# A minibinder against an Actinomycetota GAF domain

A tryptophan on one of the target's strands was the landmark of this site, with an arginine beside it and a short, leucine-rich helix nearby. The target was a GAF domain-containing protein from Actinomycetota, and the binder was a helical miniprotein of 87 residues. All structures and effects on binding were predicted by computer, and none was measured.

Target sequence: MSTPDADELLRQAVATLAVREDCAWAGIFFVEEDRLVLGPEAGTPDPGRRTTVPVVWRDTRVAELAADGAVDPADLETVAAEIADLCLVGWDTGGESWES

Starting binder: SAYRRNLIQRLRKMSKADKKLFLAIIAEAAANPELKELLRSSGSSKVYEMVKNLMPEGNAKKFAELFNEIIQDDDFVEALARRYRAQ

Predicted complex (target, then binder):
């Protein structure tokens, strides 16, 4: 069985959150310099109900995981810990085009 | 830490092709202790020689400098090697 690449694993993580009945939307924002850049997302945003937890690799915040709805922050923290090392490189997860 | 954050940001700014090469060399070093020690002890010069004909000189220097800093950090090396294998 081939292992999905890092982009696909992150897309699967937010898609799995967004199929929860208590979650309308989930997304991962990458920390890029001094700003957050939205990468993978799933569902229909409802920003007024957003809960955000940090994605920390070792002692460094590399991203933020957000979900809209009534998702327990502890469940988000569990997912954040599982994906932290996948967020180190960044470009795979944002679907971002690099200059050619 | 602020230091590790700086390294992550520099890594993220690299082109896709350069990132793949960077991760491939890291993964080789993680699997081969003699290579890892060679790359750690040579400063940036060995990595620069490996890549200088594959990218513009300025990019090769930045690549080698970043590599030399990251290769010193066992936690970083292991995480990036796992990331490469996941691809």
């Amino acid at each position: 069985m081939s292992t999905p690449d890092a982009d696909e694993l992150l897309r699967q993580a937010v898609a799995t959150l967004a199929v929860r009945e208590d979650c309308a939307w989930a997304g991962i924002f990458f920390v890029e310099e001094d700003r957050l850049v939205l990468g993978p997302e799933a569902g229909t945003p409802d920003p007024g109900r957003r809960t955000t937890v940090p994605v920390v690799w070792r002692d460094t915040r590399v991203a933020e995981l957000a979900a809209d709805g009534a998702v327990d922050p502890a469940d988000l923290e569990t997912v954040a810990a599982e994906i932290a090392d996948l967020c180190l490189v960044g470009w795979d997860t944002g679907g971002e085009s690099w200059e050619s | 830490s602020a230091y590790r954050r700086n390294l992550i940001q520099r890594l993220r700014k690299m082109s896709k092709a350069d990132k793949k090469l960077f991760l491939a060399i890291i993964a080789e070093a993680a699997a081969n202790p003699e290579l890892k020690e060679l790359l750690r002890s040579s400063g940036s010069s060995k990595v620069y020689e490996m890549v200088k004909n594959l990218m513009p000189e300025g990019n090769a220097k930045k690549f080698a400098e970043l590599f030399n800093e990251i290769i010193q950090d066992d936690d970083f090396v292991e995480a990036l090697a796992r990331r490469y294998r996941a691809q």

At the start, the binder's helix 1 lay against target Trp57, Thr60 and Leu88, helix 2 touched Val89 and Trp98, and helix 6 ran from Trp57 to Asp85 and Leu86. Each step made two substitutions in the binder and was compared with the working design, the best one up to that point.

## Helix 1 and the target's strands

Step 1 changed serine 1 to arginine and lysine 13 to phenylalanine, and predicted binding stayed about the same. Ser1 had made backbone hydrogen bonds to target Asp59 and Thr60, which the arginine only brushed. Phe13 gave up a salt bridge with target Glu33 and rested on Glu32, suggesting that the bridge was dispensable. The starting binder remained the working design.

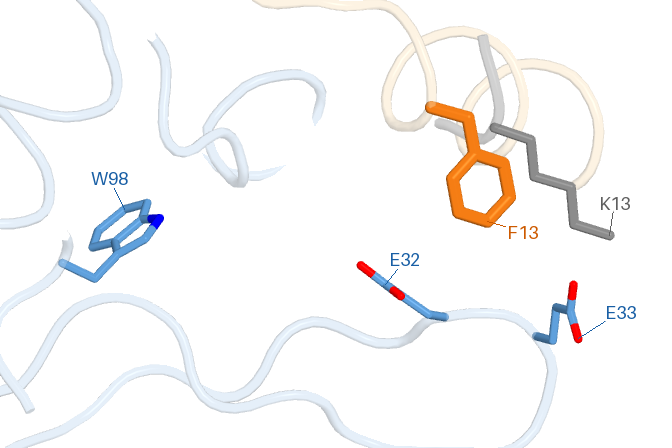
Lysine 13 to phenylalanine near target Glu32, Glu33 and Trp98, with the old side chain in gray, the new one in orange and target residues in blue. In every panel, a dashed line is a polar contact in that particular model; only those that persist from model to model count as bonds in the text.

In step 2, isoleucine 8 to tyrosine with phenylalanine 76 to methionine was predicted to diminish binding. Ile8 had packed against target Trp57, Thr60 and Leu88, and Phe76 against Trp57. The variant could not be placed reliably, but a bulkier, more polar tyrosine and a flexible methionine may have fitted this hydrophobic patch less well.

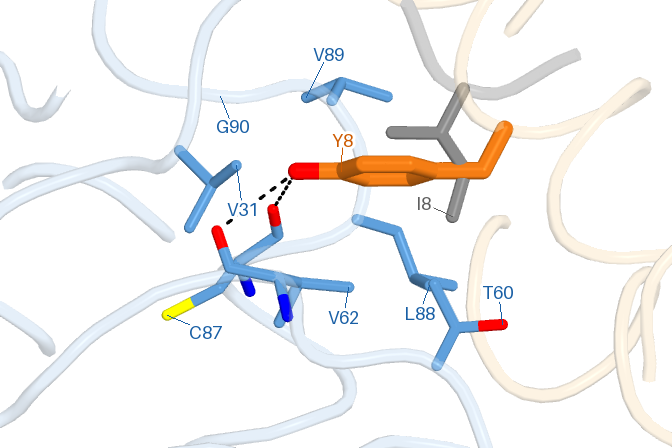
Isoleucine 8 to tyrosine, with target Thr60, Val62 and Leu88.

Step 3 paired arginine 12 to phenylalanine with phenylalanine 76 to valine, and the modelled interface deteriorated. Arg12 had hydrogen-bonded to the backbone of target Val31, Val62, Cys87 and Leu88. The new pose was uncertain, but a phenyl ring cannot donate such bonds, and valine offered target Trp57 less surface.

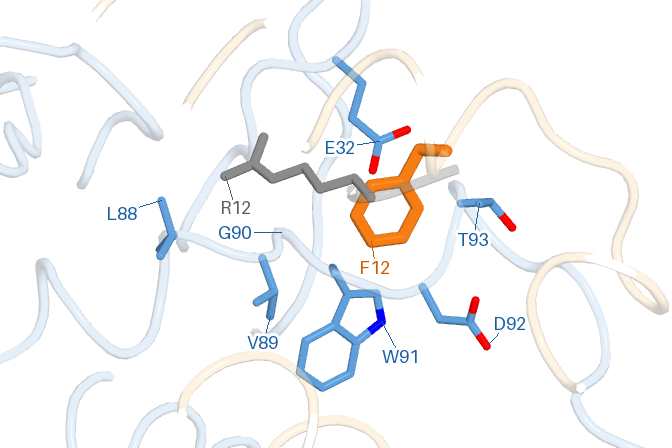
Arginine 12 to phenylalanine, with target Glu32, Leu88, Val89 and Gly90.

With isoleucine 8 to lysine and lysine 13 to asparagine, step 4 was predicted to bind more weakly. No dependable pose emerged. Since the bridge to target Glu33 had been spared before, the likelier cost was a charge placed where Ile8 had met target Trp57 and Leu88.

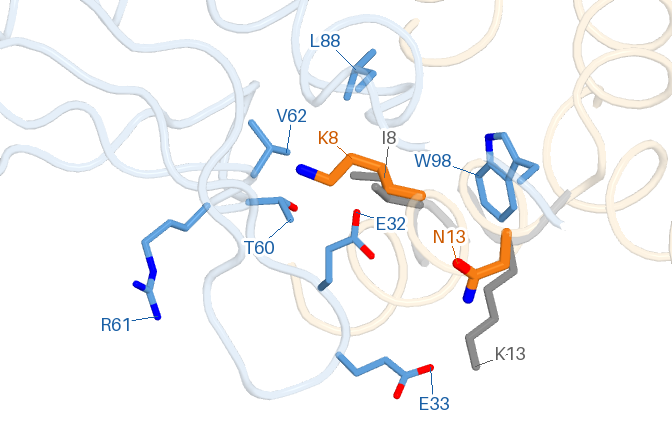
Isoleucine 8 to lysine and lysine 13 to asparagine, laid onto the earlier pose, with target Glu33, Thr60 and Leu88.

## Helix 2 and the rim near Trp98

Step 5, lysine 19 to asparagine with alanine 86 to leucine, left the modelled interface about level. Asn19 kept the lysine's contact with target Val89 but lost Trp98. Leu86 reached target Leu9, whereas the alanine had only grazed Thr3, Pro4 and Asp5. Gains and losses may have cancelled, and the pair was not kept.

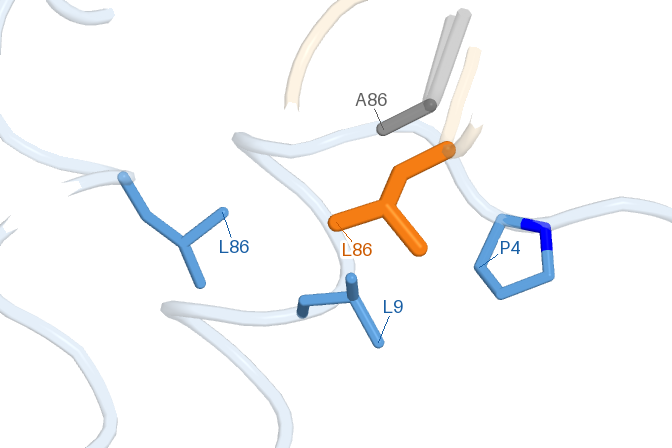
Alanine 86 to leucine, with target Pro4, Leu9 and Leu86.

Methionine 14 to threonine and lysine 19 to serine, in step 6, also made little difference to predicted binding. Met14 had skimmed target Trp98, and Lys19 had lain against Val89 and Trp98. Neither long side chain appeared essential, though the variant's placement was too doubtful to show why. The working design was unchanged.

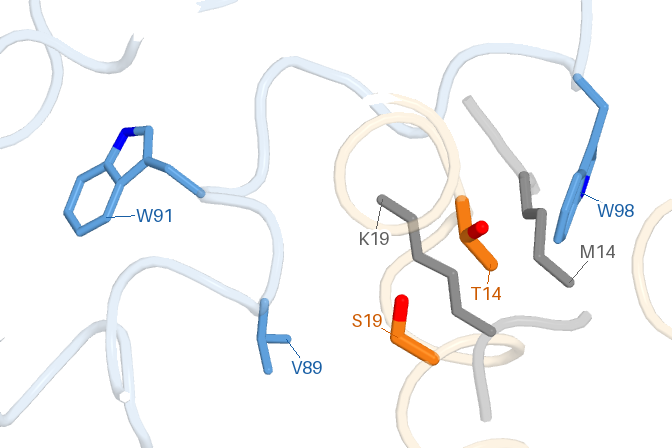
Lysine 19 to serine and methionine 14 to threonine, with target Val89, Trp91 and Trp98.

## The patch between Trp57 and Val89

Step 7 changed arginine 12 to leucine and phenylalanine 76 to tyrosine, which was predicted to diminish binding. Leucine had no side-chain donors for the target backbone, and tyrosine added a hydroxyl to the ring that had met target Trp57. Without a trustworthy pose, the two effects could not be separated.

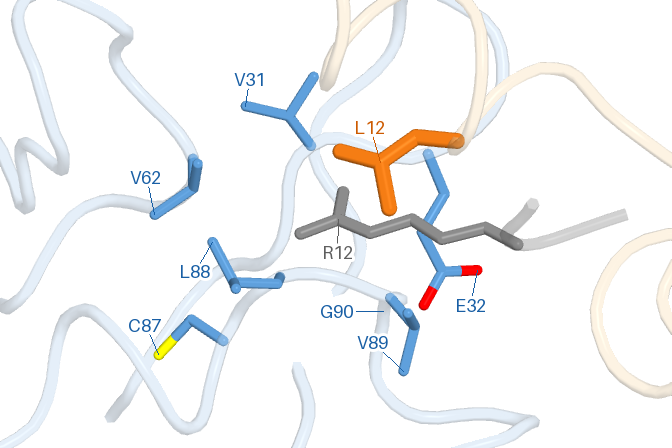
Arginine 12 to leucine, with target Val31, Val62, Cys87 and Leu88.

In step 8, phenylalanine 76 to glycine with leucine 80 to phenylalanine made the modelled interface deteriorate. Glycine removed the ring that had packed on target Trp57, and it tends to destabilize helices. A larger residue in place of Leu80 may also have crowded target Leu88, although the geometry was unresolved.

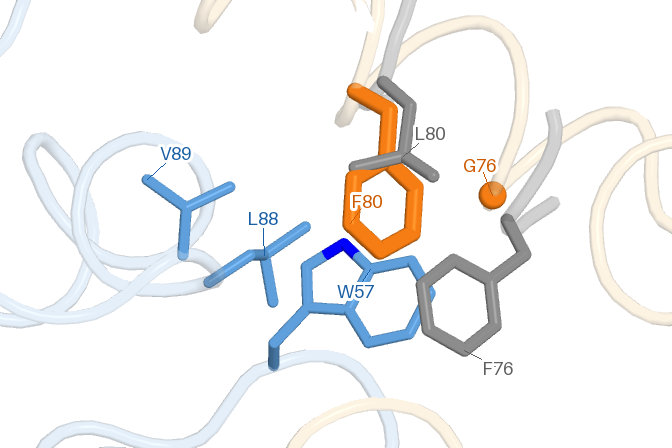
Leucine 80 to phenylalanine and phenylalanine 76 to glycine, with target Trp57, Leu88 and Val89.

Step 9 combined arginine 12 to phenylalanine with arginine 83 to leucine and was predicted to bind more weakly. Arg83 had lain against target Ala6, Leu86 and Val89 and formed a salt bridge with Asp92. The variant had no clear pose, but it shared the loss of Arg12's hydrogen bonds with steps 3 and 7.

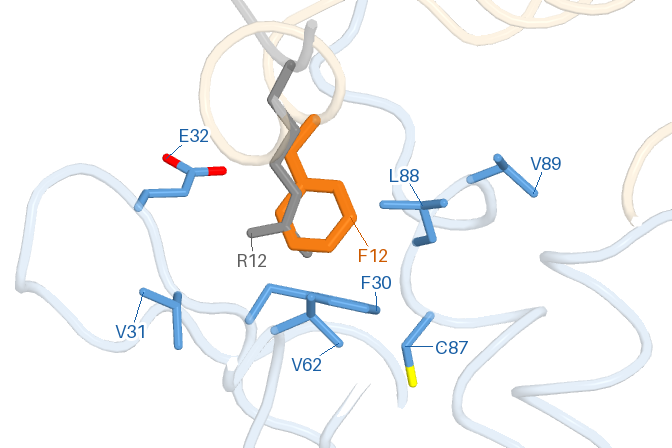
Arginine 12 to phenylalanine, with target Phe30, Val31, Val62 and Cys87.

## Helix 1 beside Val31 and Glu33

For step 10, glutamine 9 to lysine with lysine 13 to tyrosine, predicted binding was essentially unchanged. Lys9 stayed only loosely in touch with target Glu33, like the glutamine before it. Tyr13 lost the salt bridge and just reached target Trp98, again suggesting a tolerant position. Neither substitution was retained.

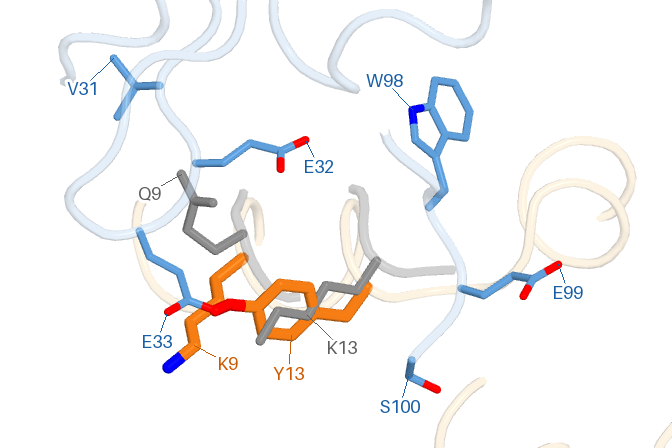
Lysine 13 to tyrosine and glutamine 9 to lysine, with target Glu32, Glu33 and Trp98.

Step 11, arginine 5 to isoleucine with asparagine 53 to aspartate, was predicted to boost binding. Arg5 had packed on target Thr60, and Ile5 added Val31, a natural partner for a branched hydrocarbon. The binder shifted, so that Arg12 gained target Phe30 but lost its bond to Leu88, and Lys13 lost its salt bridge. Residue 53 had no lasting target contact in either form, making Ile5 the likelier contributor. This variant became the working design.

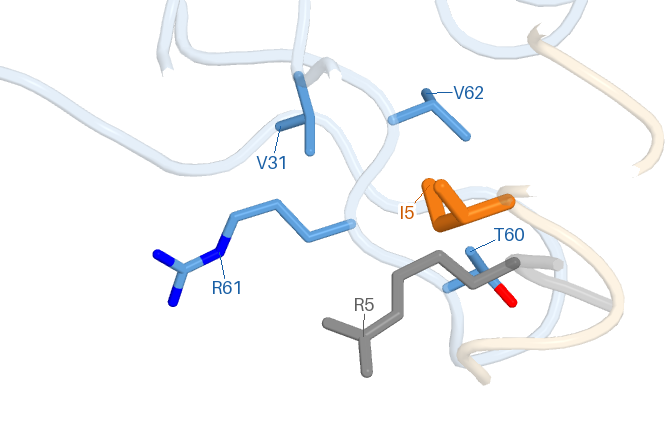
Arginine 5 to isoleucine, with target Val31, Thr60, Arg61 and Val62.

In step 12, isoleucine 8 to tyrosine and alanine 79 to tryptophan made the modelled interface deteriorate sharply. Ile8 had been sitting on target Leu88, and Ala79 on Trp57. Two large rings probably overfilled these close contacts, though no reliable pose was available to confirm it.

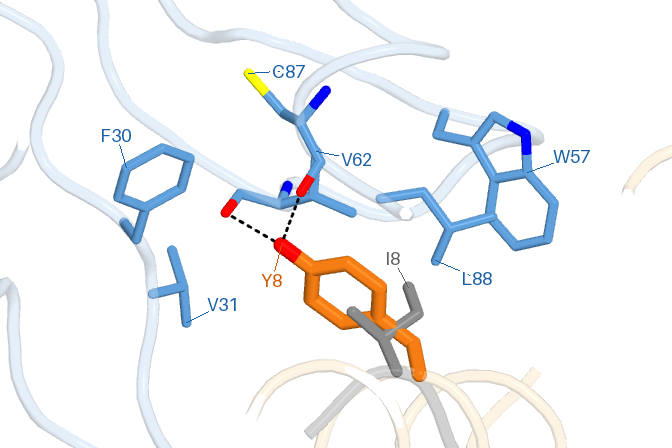
Isoleucine 8 to tyrosine, with target Trp57, Val62, Cys87 and Leu88.

Step 13 changed arginine 12 to isoleucine and alanine 79 to methionine, and was predicted to bind much more weakly. Isoleucine could not replace the hydrogen bonds to target Val31, Val62 and Cys87, and methionine may have been too long beside Trp57. The variant's position on the target was uncertain.

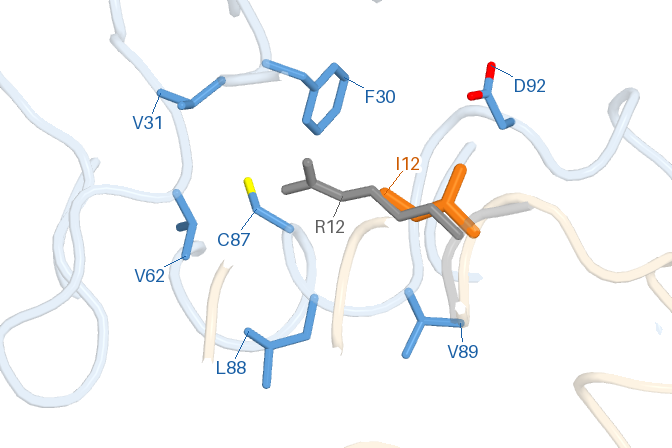
Arginine 12 to isoleucine, laid onto the earlier pose, with target Phe30, Val31, Val62 and Cys87.

## The target's helix from Asp85 to Val89

Proline 56 to lysine with arginine 83 to leucine, in step 14, was predicted to boost binding greatly. Pro56 had made no steady contact, and Lys56 only approached target Glu99. Arg83 had by now been packing on target Leu86 alone, whereas Leu83 covered Asp85, Leu86 and Val89. A leucine plausibly suited this largely hydrophobic surface, although replacing the proline may also have mattered. Leu83 had appeared in step 9 too, where losing Arg12 could have masked a benefit. Both substitutions joined the working design.

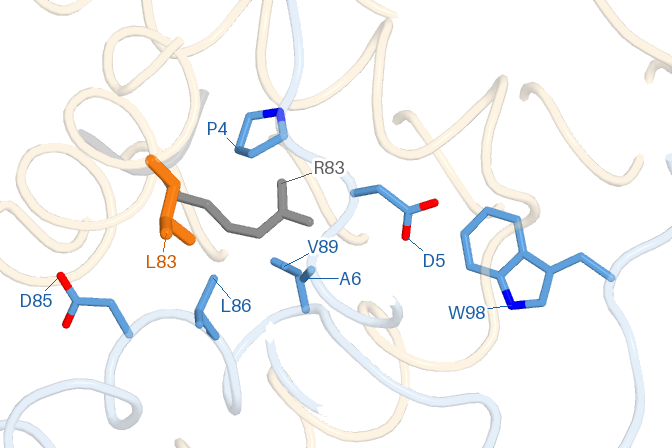
Arginine 83 to leucine, with target Asp85, Leu86 and Val89.

In step 15, arginine 12 to glutamate with leucine 66 to phenylalanine, the modelled interface deteriorated badly. A carboxylate is a poor partner for the backbone carbonyls that presumably accepted the arginine's hydrogen bonds. Leu66 had packed on target Trp98, but the pose was too uncertain to judge the ring that replaced it.

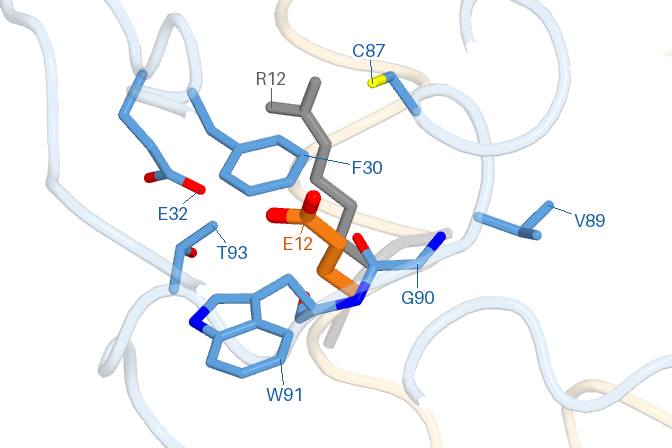
Arginine 12 to glutamate, laid onto the earlier pose, with target Phe30, Cys87, Val89 and Gly90.

## Around Trp57, Arg58 and Thr60

Step 16, isoleucine 5 to lysine with lysine 19 to arginine, was predicted to diminish binding steeply. Ile5 had packed on target Val31, Thr60 and Val62, and the lysine kept only Thr60. Arg19 preserved a hydrogen bond to the backbone of target Val89, so the lost valine contacts were the more probable cause.

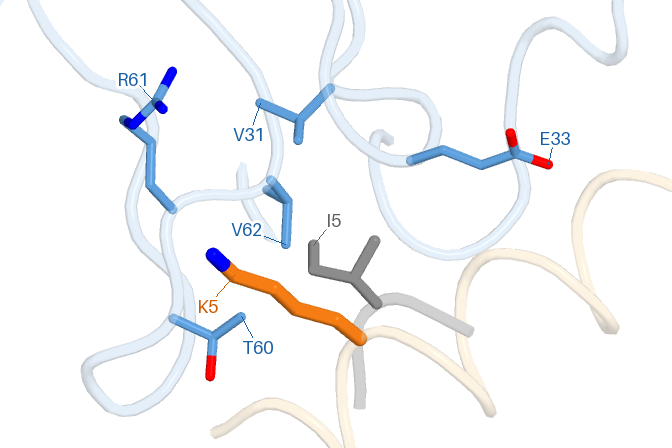
Isoleucine 5 to lysine, with target Val31, Thr60 and Val62.

With arginine 4 to isoleucine and arginine 12 to leucine, step 17 was predicted to bind far more weakly. Ile4 kept target Trp57 and added Thr60. Leu12 packed on target Phe30, Val89, Gly90 and Trp91, but the backbone hydrogen bonds were gone, and the extra packing apparently could not replace them. Target Arg58 also switched its salt bridge from binder Glu78 to Asp73.

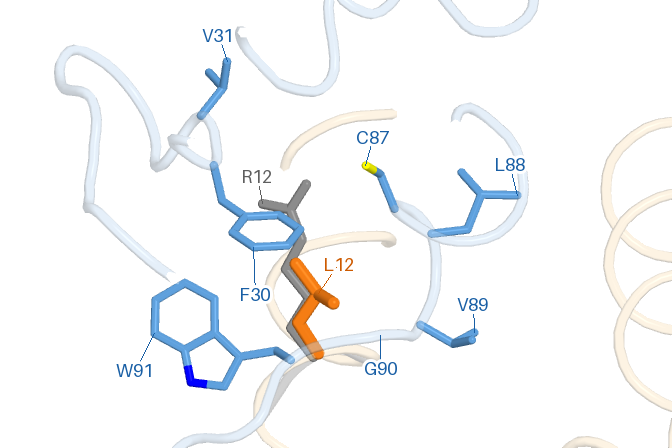
Arginine 12 to leucine, with target Phe30, Val89, Gly90 and Trp91.

Step 18 made arginine 4 to tyrosine and isoleucine 5 to arginine, and the modelled interface deteriorated. Tyr4 added target Arg58 to its contact with Trp57, while binder Asp75 lost Trp57 and Glu78 lost its bridge to Arg58. Arg5 kept target Val31 and bonded to the backbone of Arg61, but left Thr60 and Val62. This fitted a preference for a compact hydrophobic residue at position 5.

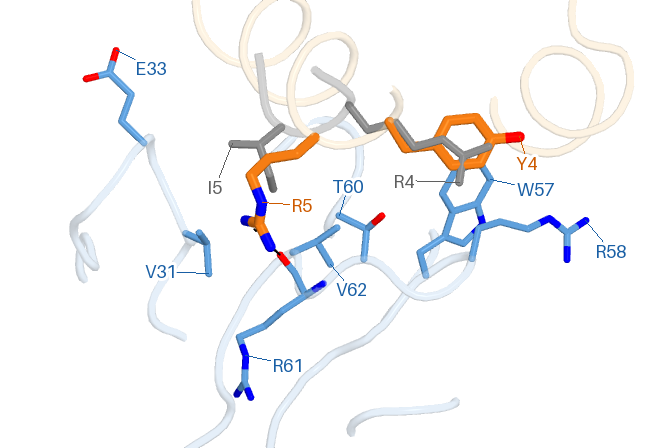
Isoleucine 5 to arginine and arginine 4 to tyrosine, with target Val31, Trp57, Arg58 and Thr60.

In step 19, leucine 23 to threonine with alanine 79 to serine was predicted to bind more tightly. Leu23 had only skirted target Thr3 and Val89, and the threonine made no steady contact. Ser79 kept the alanine's packing on target Trp57 and added hydrogen bonds to Trp57 and Asp85, while binder Ile8 regained Trp57. A small hydroxyl probably suited a spot where larger side chains had fared poorly. The pair was carried forward.

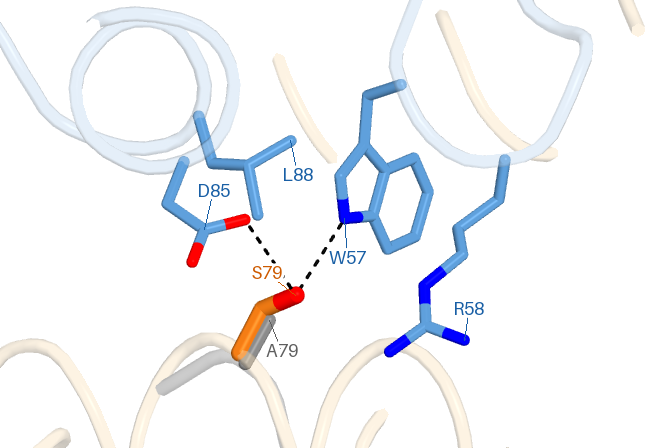
Alanine 79 to serine, with target Trp57, Arg58, Asp85 and Leu88.

## The final interface

The design from step 19 was the best overall. It had a confidently modelled interface and was predicted to bind far more tightly than the starting binder. It carried Ile5, Asp53, Lys56, Leu83, Thr23 and Ser79, from steps 11, 14 and 19.

Final binder: SAYRINLIQRLRKMSKADKKLFTAIIAEAAANPELKELLRSSGSSKVYEMVKDLMKEGNAKKFAELFNEIIQDDDFVESLARLYRAQ

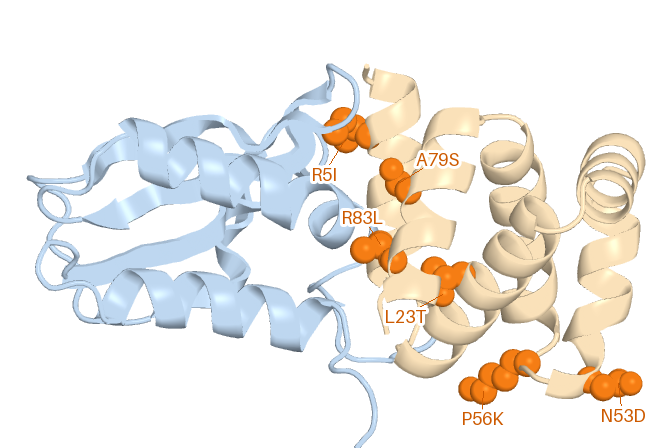
The final complex, with the target in pale blue, the binder in pale orange and side chains that differ from the start as orange spheres.

The predictions favored, above all, an arginine at binder position 12, hydrogen-bonded to the backbone of target Val31, Val62 and Cys87. Around it they favored hydrophobic residues of the right size: Ile5 on target Val31, Thr60 and Val62, Ile8 and Phe76 on Trp57 and Leu88, and Leu83 on Leu86. Position 79 did best as a small hydrogen-bonding residue between target Trp57 and Asp85. At the edge, binder Asp75 and Glu78 paired with target Arg58, and Arg82 with Asp85, though these were never varied. Positions 13 and 19 appeared more forgiving.

Because substitutions came in pairs, each preference was an inference. On that basis, the predictions argued against hydrophobic or acidic replacements for Arg12, positive charges at positions 5 and 8, bulky side chains at 8 and 79, and giving up the phenylalanine at 76.